# Side-chain swaps in a minibinder against nucleoside diphosphate kinase

The target is a bacterial nucleoside diphosphate kinase.

Target sequence: MYQDEKLVCEDCGAEFVFTAGEQEFYAEKGLVNKPKRCPECRKARRKNHRKQRRMYEAVCSKCGAQTQVPFKPIPGKEVYCKECFAKEQETAQE

Starting binder: SEKERLRREAMVMIRSIVEAFEDLNEQELEWMFFNVINQIVDHKELMEMKEREMREALKKLSPEDRKKVMNAHAEVMRVVMKKKARQ

The two are predicted to dock like this:
């Protein structure tokens, strides 16, 4: 049973509420973390973290070049590097 | 259905990528869309996705970003259809 929880923003010190409904939603998505920042500071921090997204190593299925993708590749599924995708676009052509 | 769920999951993943990357150019978004689709859904399921369903899944994006994703979907569909016809 989830209960409303008051949290203190680590950035600005403001008190905000992490509601029972939000806690239930987090659990449904498998998220066990609590927000450390109020919504306003969270937005500002997200802007600073745009370059921190997870990248995964993959091998291009067409040319064999090492590439990086923003998702975990599923074995057996094709991954195209940027160059091979561009070639596919040209083959599909104007 | 399970296939509708997979289509929605693909769009949610694309939305997350757009939110994480500032100033993606059109080709980068098309490349990412193409690869995400290859991972999650087949061509038939992608072709059956309605614009309404895509707009709903992407409604949290700005109108500008949502338009970029819709344009990327159209380009990826064009590429996929040409590739399929060749095979």
């Amino acid at each position: 049973m989830y209960q409303d929880e008051k949290l203190v923003c680590e950035d600005c010190g403001a008190e905000f509420v992490f509601t029972a409904g939000e806690q239930e939603f987090y659990a449904e998505k498998g998220l066990v973390n609590k927000p450390k920042r109020c919504p306003e500071c969270r937005k500002a921090r997200r802007k600073n973290h745009r370059k921190q997204r997870r990248m995964y190593e993959a091998v291009c299925s067409k040319c064999g070049a090492q590439t990086q993708v923003p998702f975990k590749p599923i074995p057996g599924k094709e991954v195209y590097c940027k160059e091979c995708f561009a070639k596919e676009q040209e083959t599909a052509q104007e | 259905s399970e296939k509708e769920r997979l289509r929605r999951e693909a769009m949610v993943m694309i939305r997350s990528i757009v939110e994480a990357f500032e100033d993606l150019n059109e080709q980068e978004l098309e490349w990412m869309f193409f690869n995400v689709i290859n991972q999650i859904v087949d061509h038939k399921e992608l072709m059956e996705m309605k614009e309404r369903e895509m707009r709903e899944a992407l409604k949290k994006l700005s109108p500008e970003d949502r338009k970029k994703v819709m344009n990327a979907h159209a380009e990826v569909m064009r590429v996929v259809m040409k590739k399929k016809a060749r095979q």

All structures and binding effects described here are computed, not measured.

## Glu30Tyr and Trp31Tyr

The mutant with tyrosine in place of both Glu30 and Trp31 in the binder's second helix shows reduced predicted binding, so the start remains the working design. Tyr31 keeps the hydrogen bond to the target's Tyr80 backbone and adds one to Thr67, but its smaller ring loses target Val69. Tyr30 packs against target Gln89 where glutamate made a hydrogen bond. Either loss could be responsible.

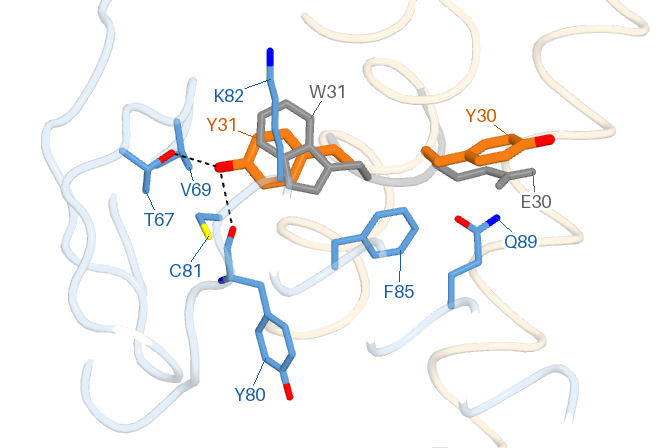
Tyrosines replace Glu30 and Trp31 near target Val69, Tyr80, Phe85 and Gln89, with old side chains gray, new ones orange and target residues blue. In every panel, a dashed line is a polar contact in that particular model; only those that persist from model to model count as bonds in the text.

## Phe21Leu and Arg78Lys

With leucine in place of Phe21 and lysine in place of Arg78, binding is expected to stay about level, and neither swap is kept. Position 21, in the first helix, has no lasting contact either way. In the fourth helix, lysine gives up arginine's hydrogen bond to the target's Ala92 backbone, which appears dispensable.

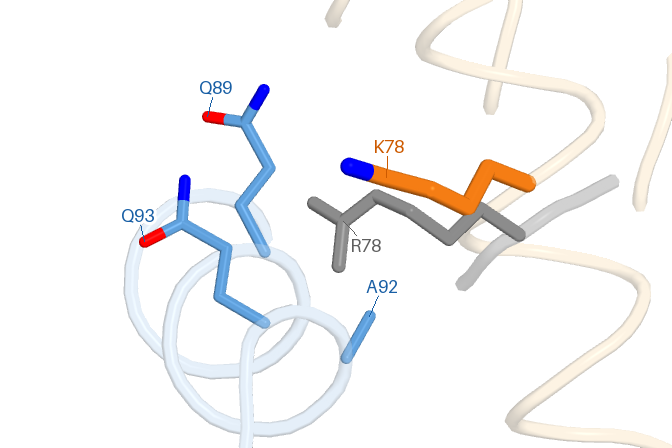
Lysine replaces Arg78 near target Gln89, Ala92 and Gln93.

## Glu75Lys

The complex with lysine in place of the binder's Glu75 is modelled as about as tight as that of the working design, which stands. This charge reversal in the fourth helix removes a hydrogen bond to target Gln89, and binder Arg78 releases target Ala92. Neither bond seems to contribute much, although a new contact between binder Asn35 and target Val79 may compensate.

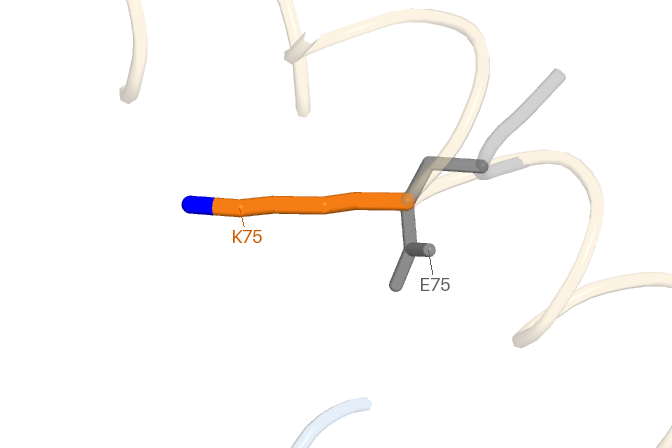
Lysine replaces Glu75, with no target residue close enough to draw.

## Asn38Arg and Glu75Thr

With arginine in place of Asn38 and threonine in place of Glu75, predicted binding deteriorates, and the pair is dropped. Asn38, in the second helix, only grazes the target, whereas arginine forms a salt bridge with its Glu78 and rests on its Tyr80. However, the binder shifts, Thr75 lacks the bond to target Gln89, and binder Gln39 and Val79 lose some packing. The rearrangement may cost more than the bridge returns.

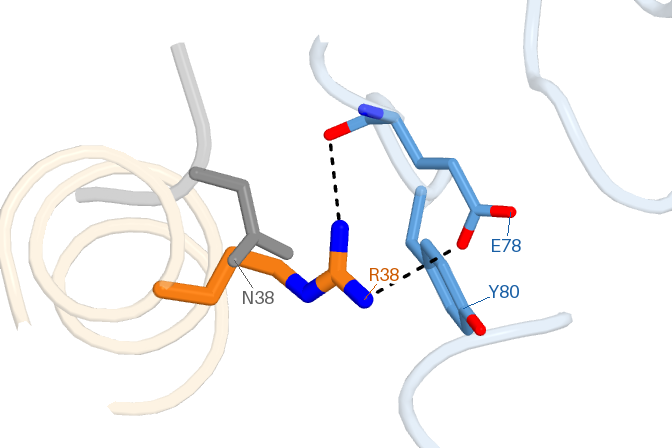
Arginine replaces Asn38 beside target Glu78 and Tyr80.

## Asn38Lys and Lys83Val

Lysine in place of Asn38 and valine in place of Lys83 give a binder predicted to be looser, and it is set aside. Lys38 also pairs with target Glu78. In the fourth helix, though, short valine cannot reproduce the packing of Lys83 against target Tyr80 and Glu88. That loss is a plausible cause, but a positive charge at 38 could itself be unhelpful.

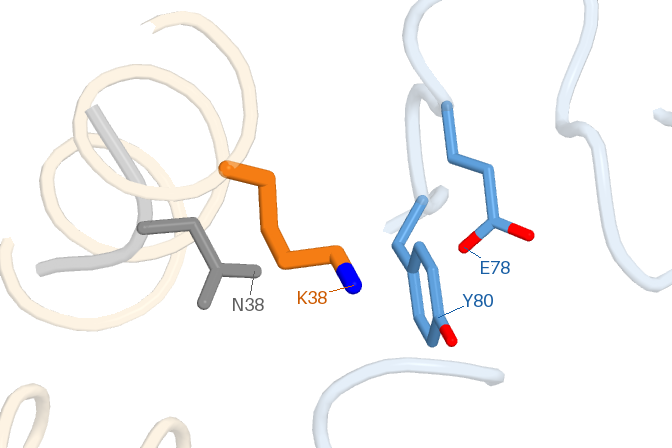
Lysine replaces Asn38 beside target Glu78 and Tyr80.

## Met11Leu and Lys44Pro

The mutant with leucine in place of Met11 and proline in place of Lys44 shows improved predicted binding and becomes the working design. These positions, in the first and third helices, have no stable target contact before or after. Elsewhere, binder Asp23, Trp31 and Asn38 gain contacts with target Arg53, Pro70 and Glu78, respectively, while some packing on target Phe71 is lost. The benefit is presumably indirect, perhaps through the arrangement of the helices.

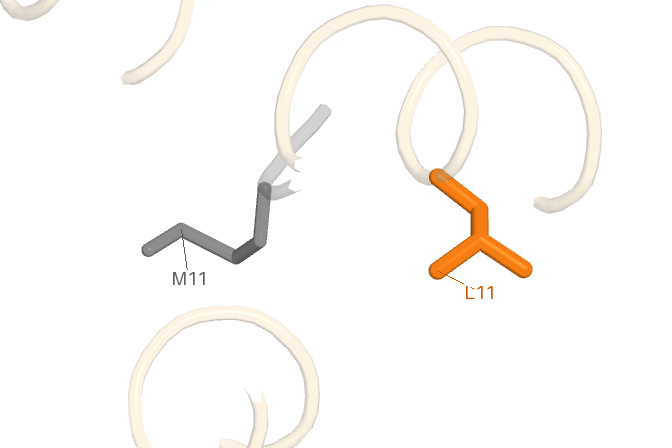
Leucine replaces Met11, with no target residue near enough to show.

## Ile17Met

With methionine in place of Ile17, binding is predicted to rise sharply, and the swap is carried forward. Isoleucine makes no steady contact, and methionine only brushes target Phe71. Around it, binder Glu9 meets target Pro75, binder Ser16 bonds to the target's Lys72 backbone, and binder Leu24 settles on target Pro70. A flexible, unbranched side chain may let the first helix and the following loop seat more closely.

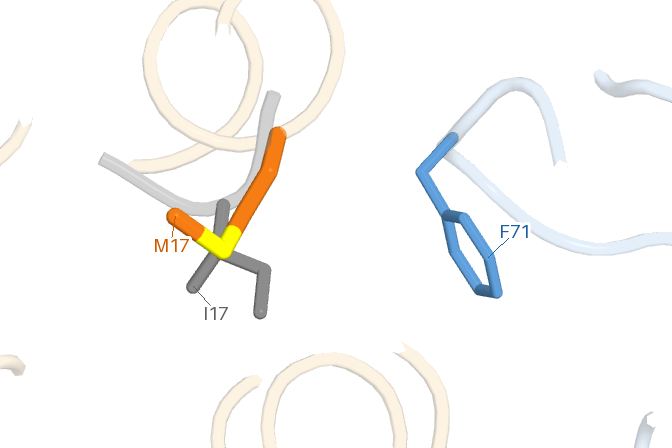
Methionine replaces Ile17 near target Phe71.

## Met32Phe

With phenylalanine in place of Met32, the modelled complex is less tight, so methionine stays. Both side chains reach from the second helix to target Pro70 and Phe71, but in the mutant, binder Glu9, Met13 and Ser16 each lose some packing. The rigid ring may hold the first helix away from the target.

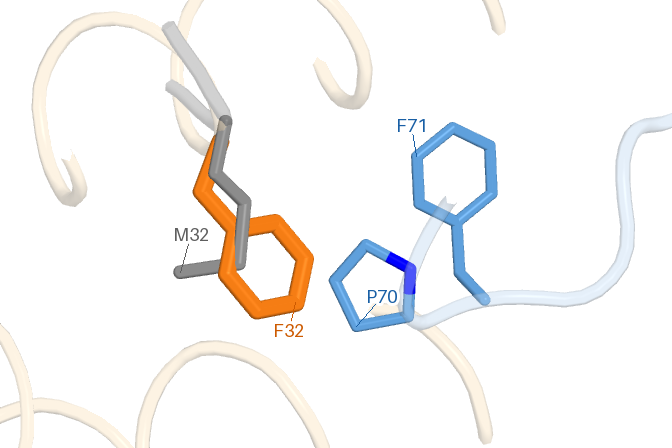
Phenylalanine replaces Met32 against target Pro70 and Phe71.

## Glu22Pro and Glu30Met

With proline in place of Glu22 and methionine in place of Glu30, predicted binding deteriorates severely, and both are discarded. Met30 still lies against target Phe85 but loses the hydrogen bond to target Gln89. Position 22 has no steady contact in either form, yet proline lacks a backbone amide hydrogen and could distort the first helix. The two effects cannot be separated here.

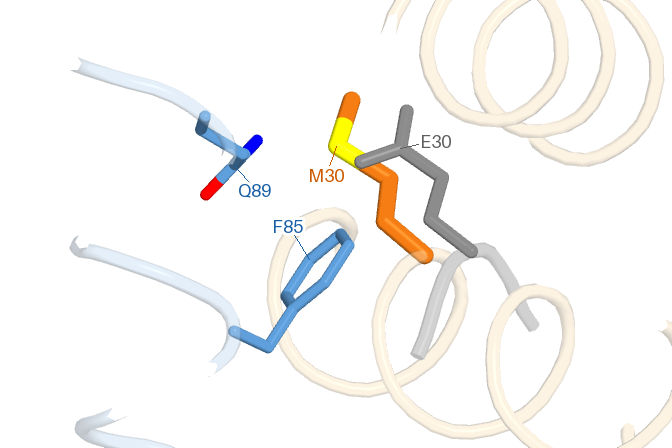
Methionine replaces Glu30 beside target Phe85 and Gln89.

## Asn38Met and Gln39Ile

Methionine in place of Asn38 and isoleucine in place of Gln39 leave predicted affinity on par with the working design, which is retained. Position 38 remains marginal. Its second-helix neighbour Ile39 loses glutamine's hydrogen bonds to the target backbone at Ile74 and Glu78 but still touches target Lys77. Such bonds may yield little net energy, since their partners can also bond to water.

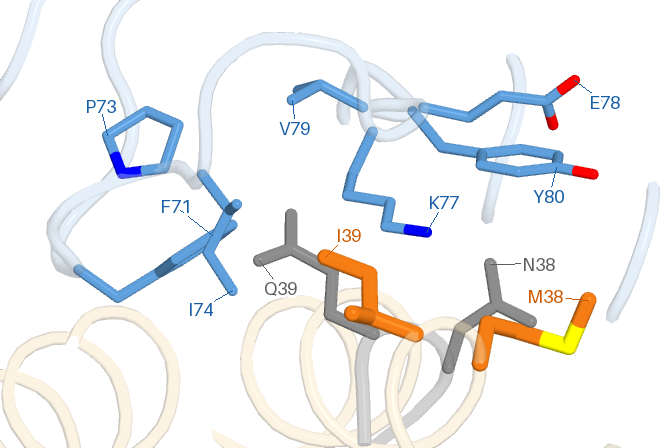
Methionine and isoleucine replace Asn38 and Gln39 near target Ile74, Lys77, Glu78 and Tyr80.

## Asp23Glu and Gln39Phe

The mutant with glutamate in place of Asp23 and phenylalanine in place of Gln39 shows essentially unchanged predicted binding and is not adopted. The longer Glu23, in the first helix, rests on target Arg53, which aspartate hardly reaches. Phe39 exchanges backbone hydrogen bonds for nonpolar contact with target Ile74, apparently a fairly even trade.

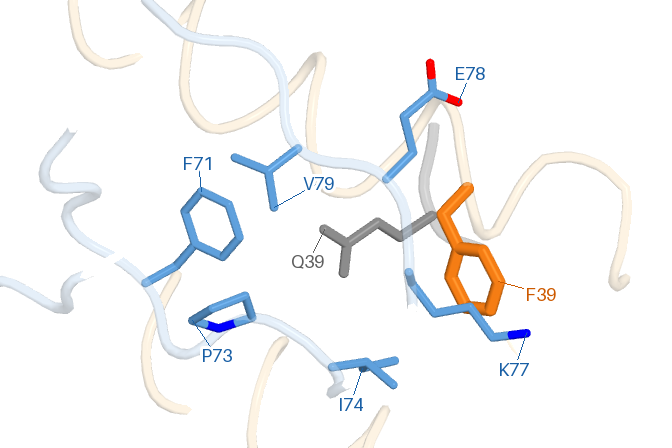
Phenylalanine replaces Gln39 near target Pro73, Ile74, Lys77 and Glu78.

## Glu2Pro and Val76Gly

With proline in place of Glu2 and glycine in place of Val76, computed binding goes up, and both join the working design. Neither site holds the target before or after, but binder Ser16, Gln39 and Val79 gain packing on target Tyr56, Pro73 and Phe85, respectively. Proline often suits the first turn of a helix, and glycine may let the fourth helix settle differently. Neither swap can be credited alone.

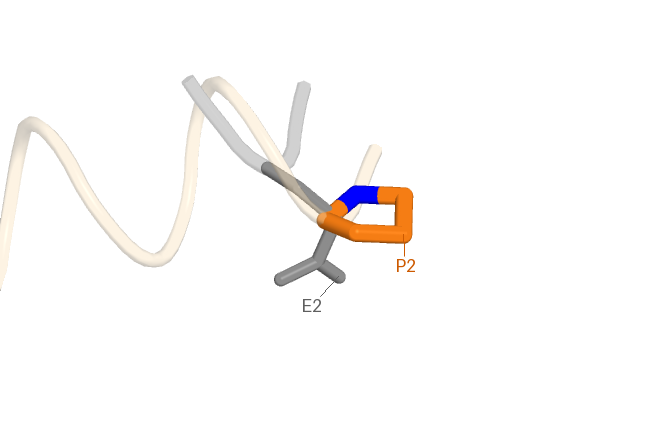
Proline replaces Glu2, with no target residue within drawing range.

## Asn35Met

With methionine in place of Asn35, the complex is predicted to be about as tight, and asparagine stays. This second-helix position loses its hydrogen bond to the target's Tyr80 backbone while extending its packing from target Phe71 and Tyr80 to target Val69 and Val79. Wider hydrophobic contact seems to offset the missing bond.

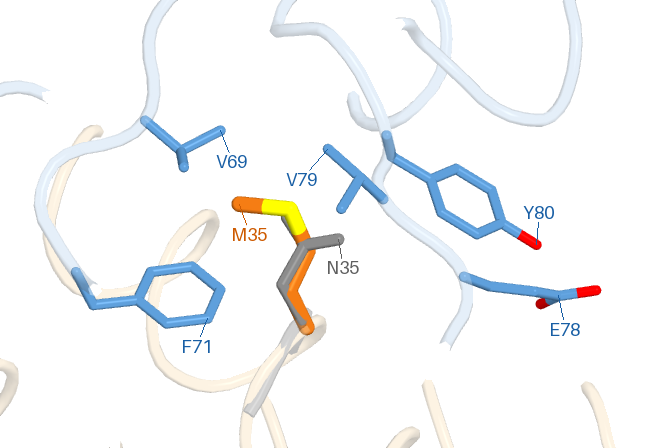
Methionine replaces Asn35 among target Val69, Phe71, Val79 and Tyr80.

## Ala20Ser

With serine in place of Ala20, predicted binding holds steady, and the swap is not kept. Alanine, in the first helix, skims target Pro70, whereas serine hydrogen bonds to its backbone. The cost of stripping water from the hydroxyl may cancel the gain.

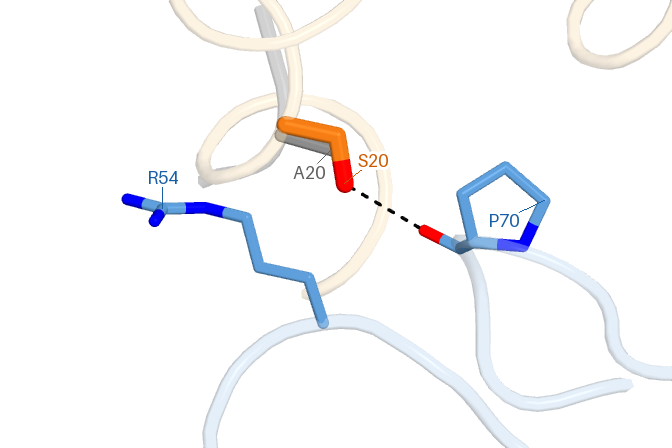
Serine replaces Ala20 near target Arg54 and Pro70.

## Arg15Lys and Asp65Gln

Lysine in place of Arg15 and glutamine in place of Asp65 give a binder expected to roughly match the working design, which is unchanged. These sites, in the first and fourth helices, make no persistent target contact in either form. A salt bridge appears between binder Asp23 and target Arg54, without evident benefit.

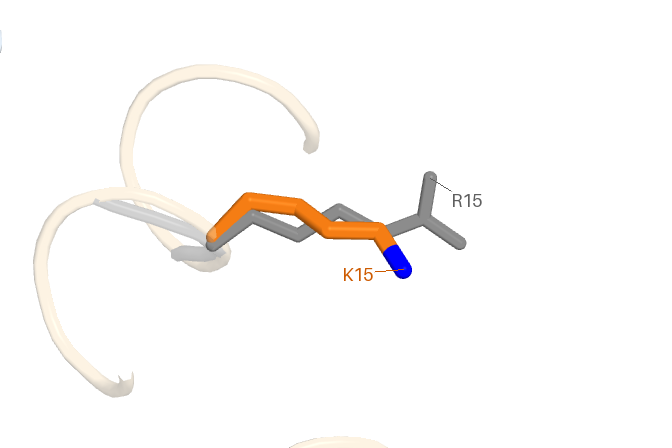
Lysine replaces Arg15, with no target residue close enough to appear.

## Gln39Phe and Val79Phe

The mutant with phenylalanine in place of both Gln39 and Val79 of the binder shows greatly reduced predicted binding and is rejected. Phe39 again trades hydrogen bonds for packing, which was tolerated alongside Glu23, so suspicion falls on Phe79. That residue loses valine's contact with target Glu88, while binder Glu75 and Arg78 lose their hydrogen bonds. Those bonds seemed dispensable earlier, suggesting that the real problem is a bulky ring unseating the fourth helix, though no single swap confirms it.

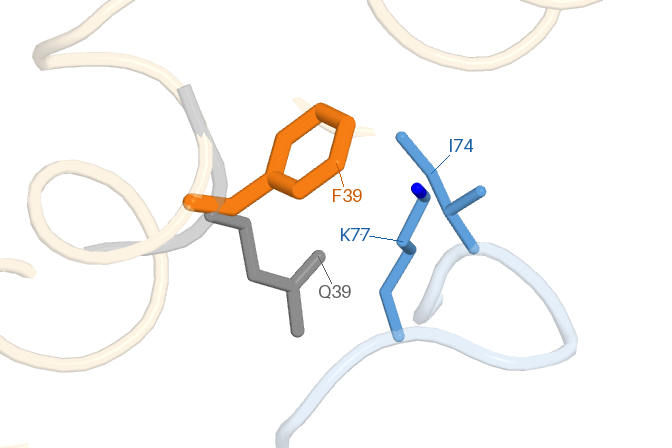
Phenylalanine replaces Gln39 beside target Ile74 and Lys77.

## Lys82Phe

With phenylalanine in place of the binder's Lys82, binding is expected to stay flat, and lysine is retained. From the fourth helix, the ring keeps contact with target Ala92 and adds Thr91, but binder Phe34 and Lys83 lose packing on target Glu88. The changes appear to balance.

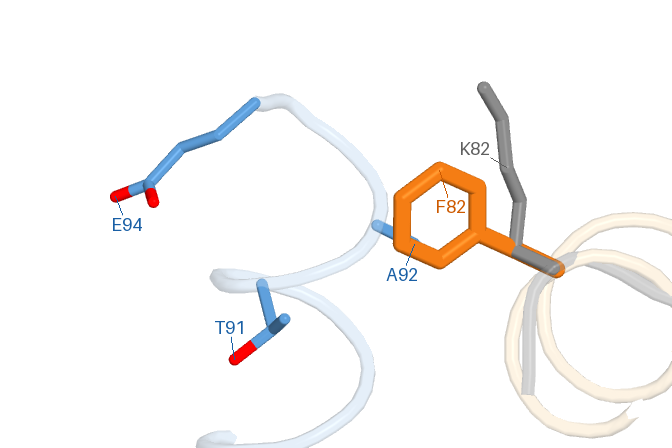
Phenylalanine replaces binder Lys82 near target Thr91, Ala92 and Glu94.

## The combined swaps

The best design overall carries proline in place of Glu2 and Lys44, leucine in place of Met11, methionine in place of Ile17 and glycine in place of Val76. It is predicted to bind far better than the start, and its interface is modelled with confidence.

Final binder: SPKERLRREALVMIRSMVEAFEDLNEQELEWMFFNVINQIVDHPELMEMKEREMREALKKLSPEDRKKVMNAHAEGMRVVMKKKARQ

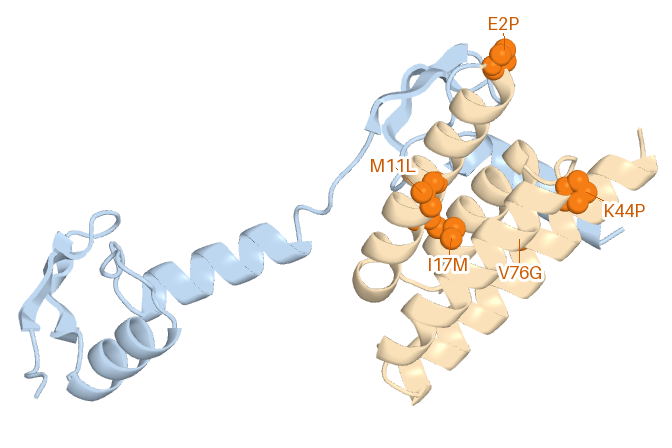
The final complex shows the target in pale blue and the binder in pale orange, with side chains that differ from the start as orange spheres.

## What this target wants from a binder

In the predictions, the binder's second helix carries the centre of the interface. Its Trp31, Met32, Phe34 and Val36 cover a largely nonpolar target surface that includes Pro70, Phe71, Tyr80 and Phe85. The models favor flexible methionine at 32 and, on the evidence of paired swaps, a large aromatic at 31 and hydrogen-bonding glutamate at 30. Positions 35 and 39 accept either amides that bond to the target backbone or hydrophobic side chains that pack nearby.

On the flanks, the predictions favor a closely seated first helix, with binder Glu9, Met13 and Ser16 against the target loop from Phe71 to Pro75. In the fourth helix they appear to prefer compact valine at 79 and long lysine at 83. Every predicted gain comes from swaps with little or no direct contact, most clearly methionine at 17, suggesting that the residues supporting the interface deserve close attention.

The models argue against phenylalanine at binder position 32 and, less certainly, against a bulky ring at 79, proline at 22 or a positive charge at 38. An added hydrogen bond or salt bridge does not by itself ensure tighter predicted binding.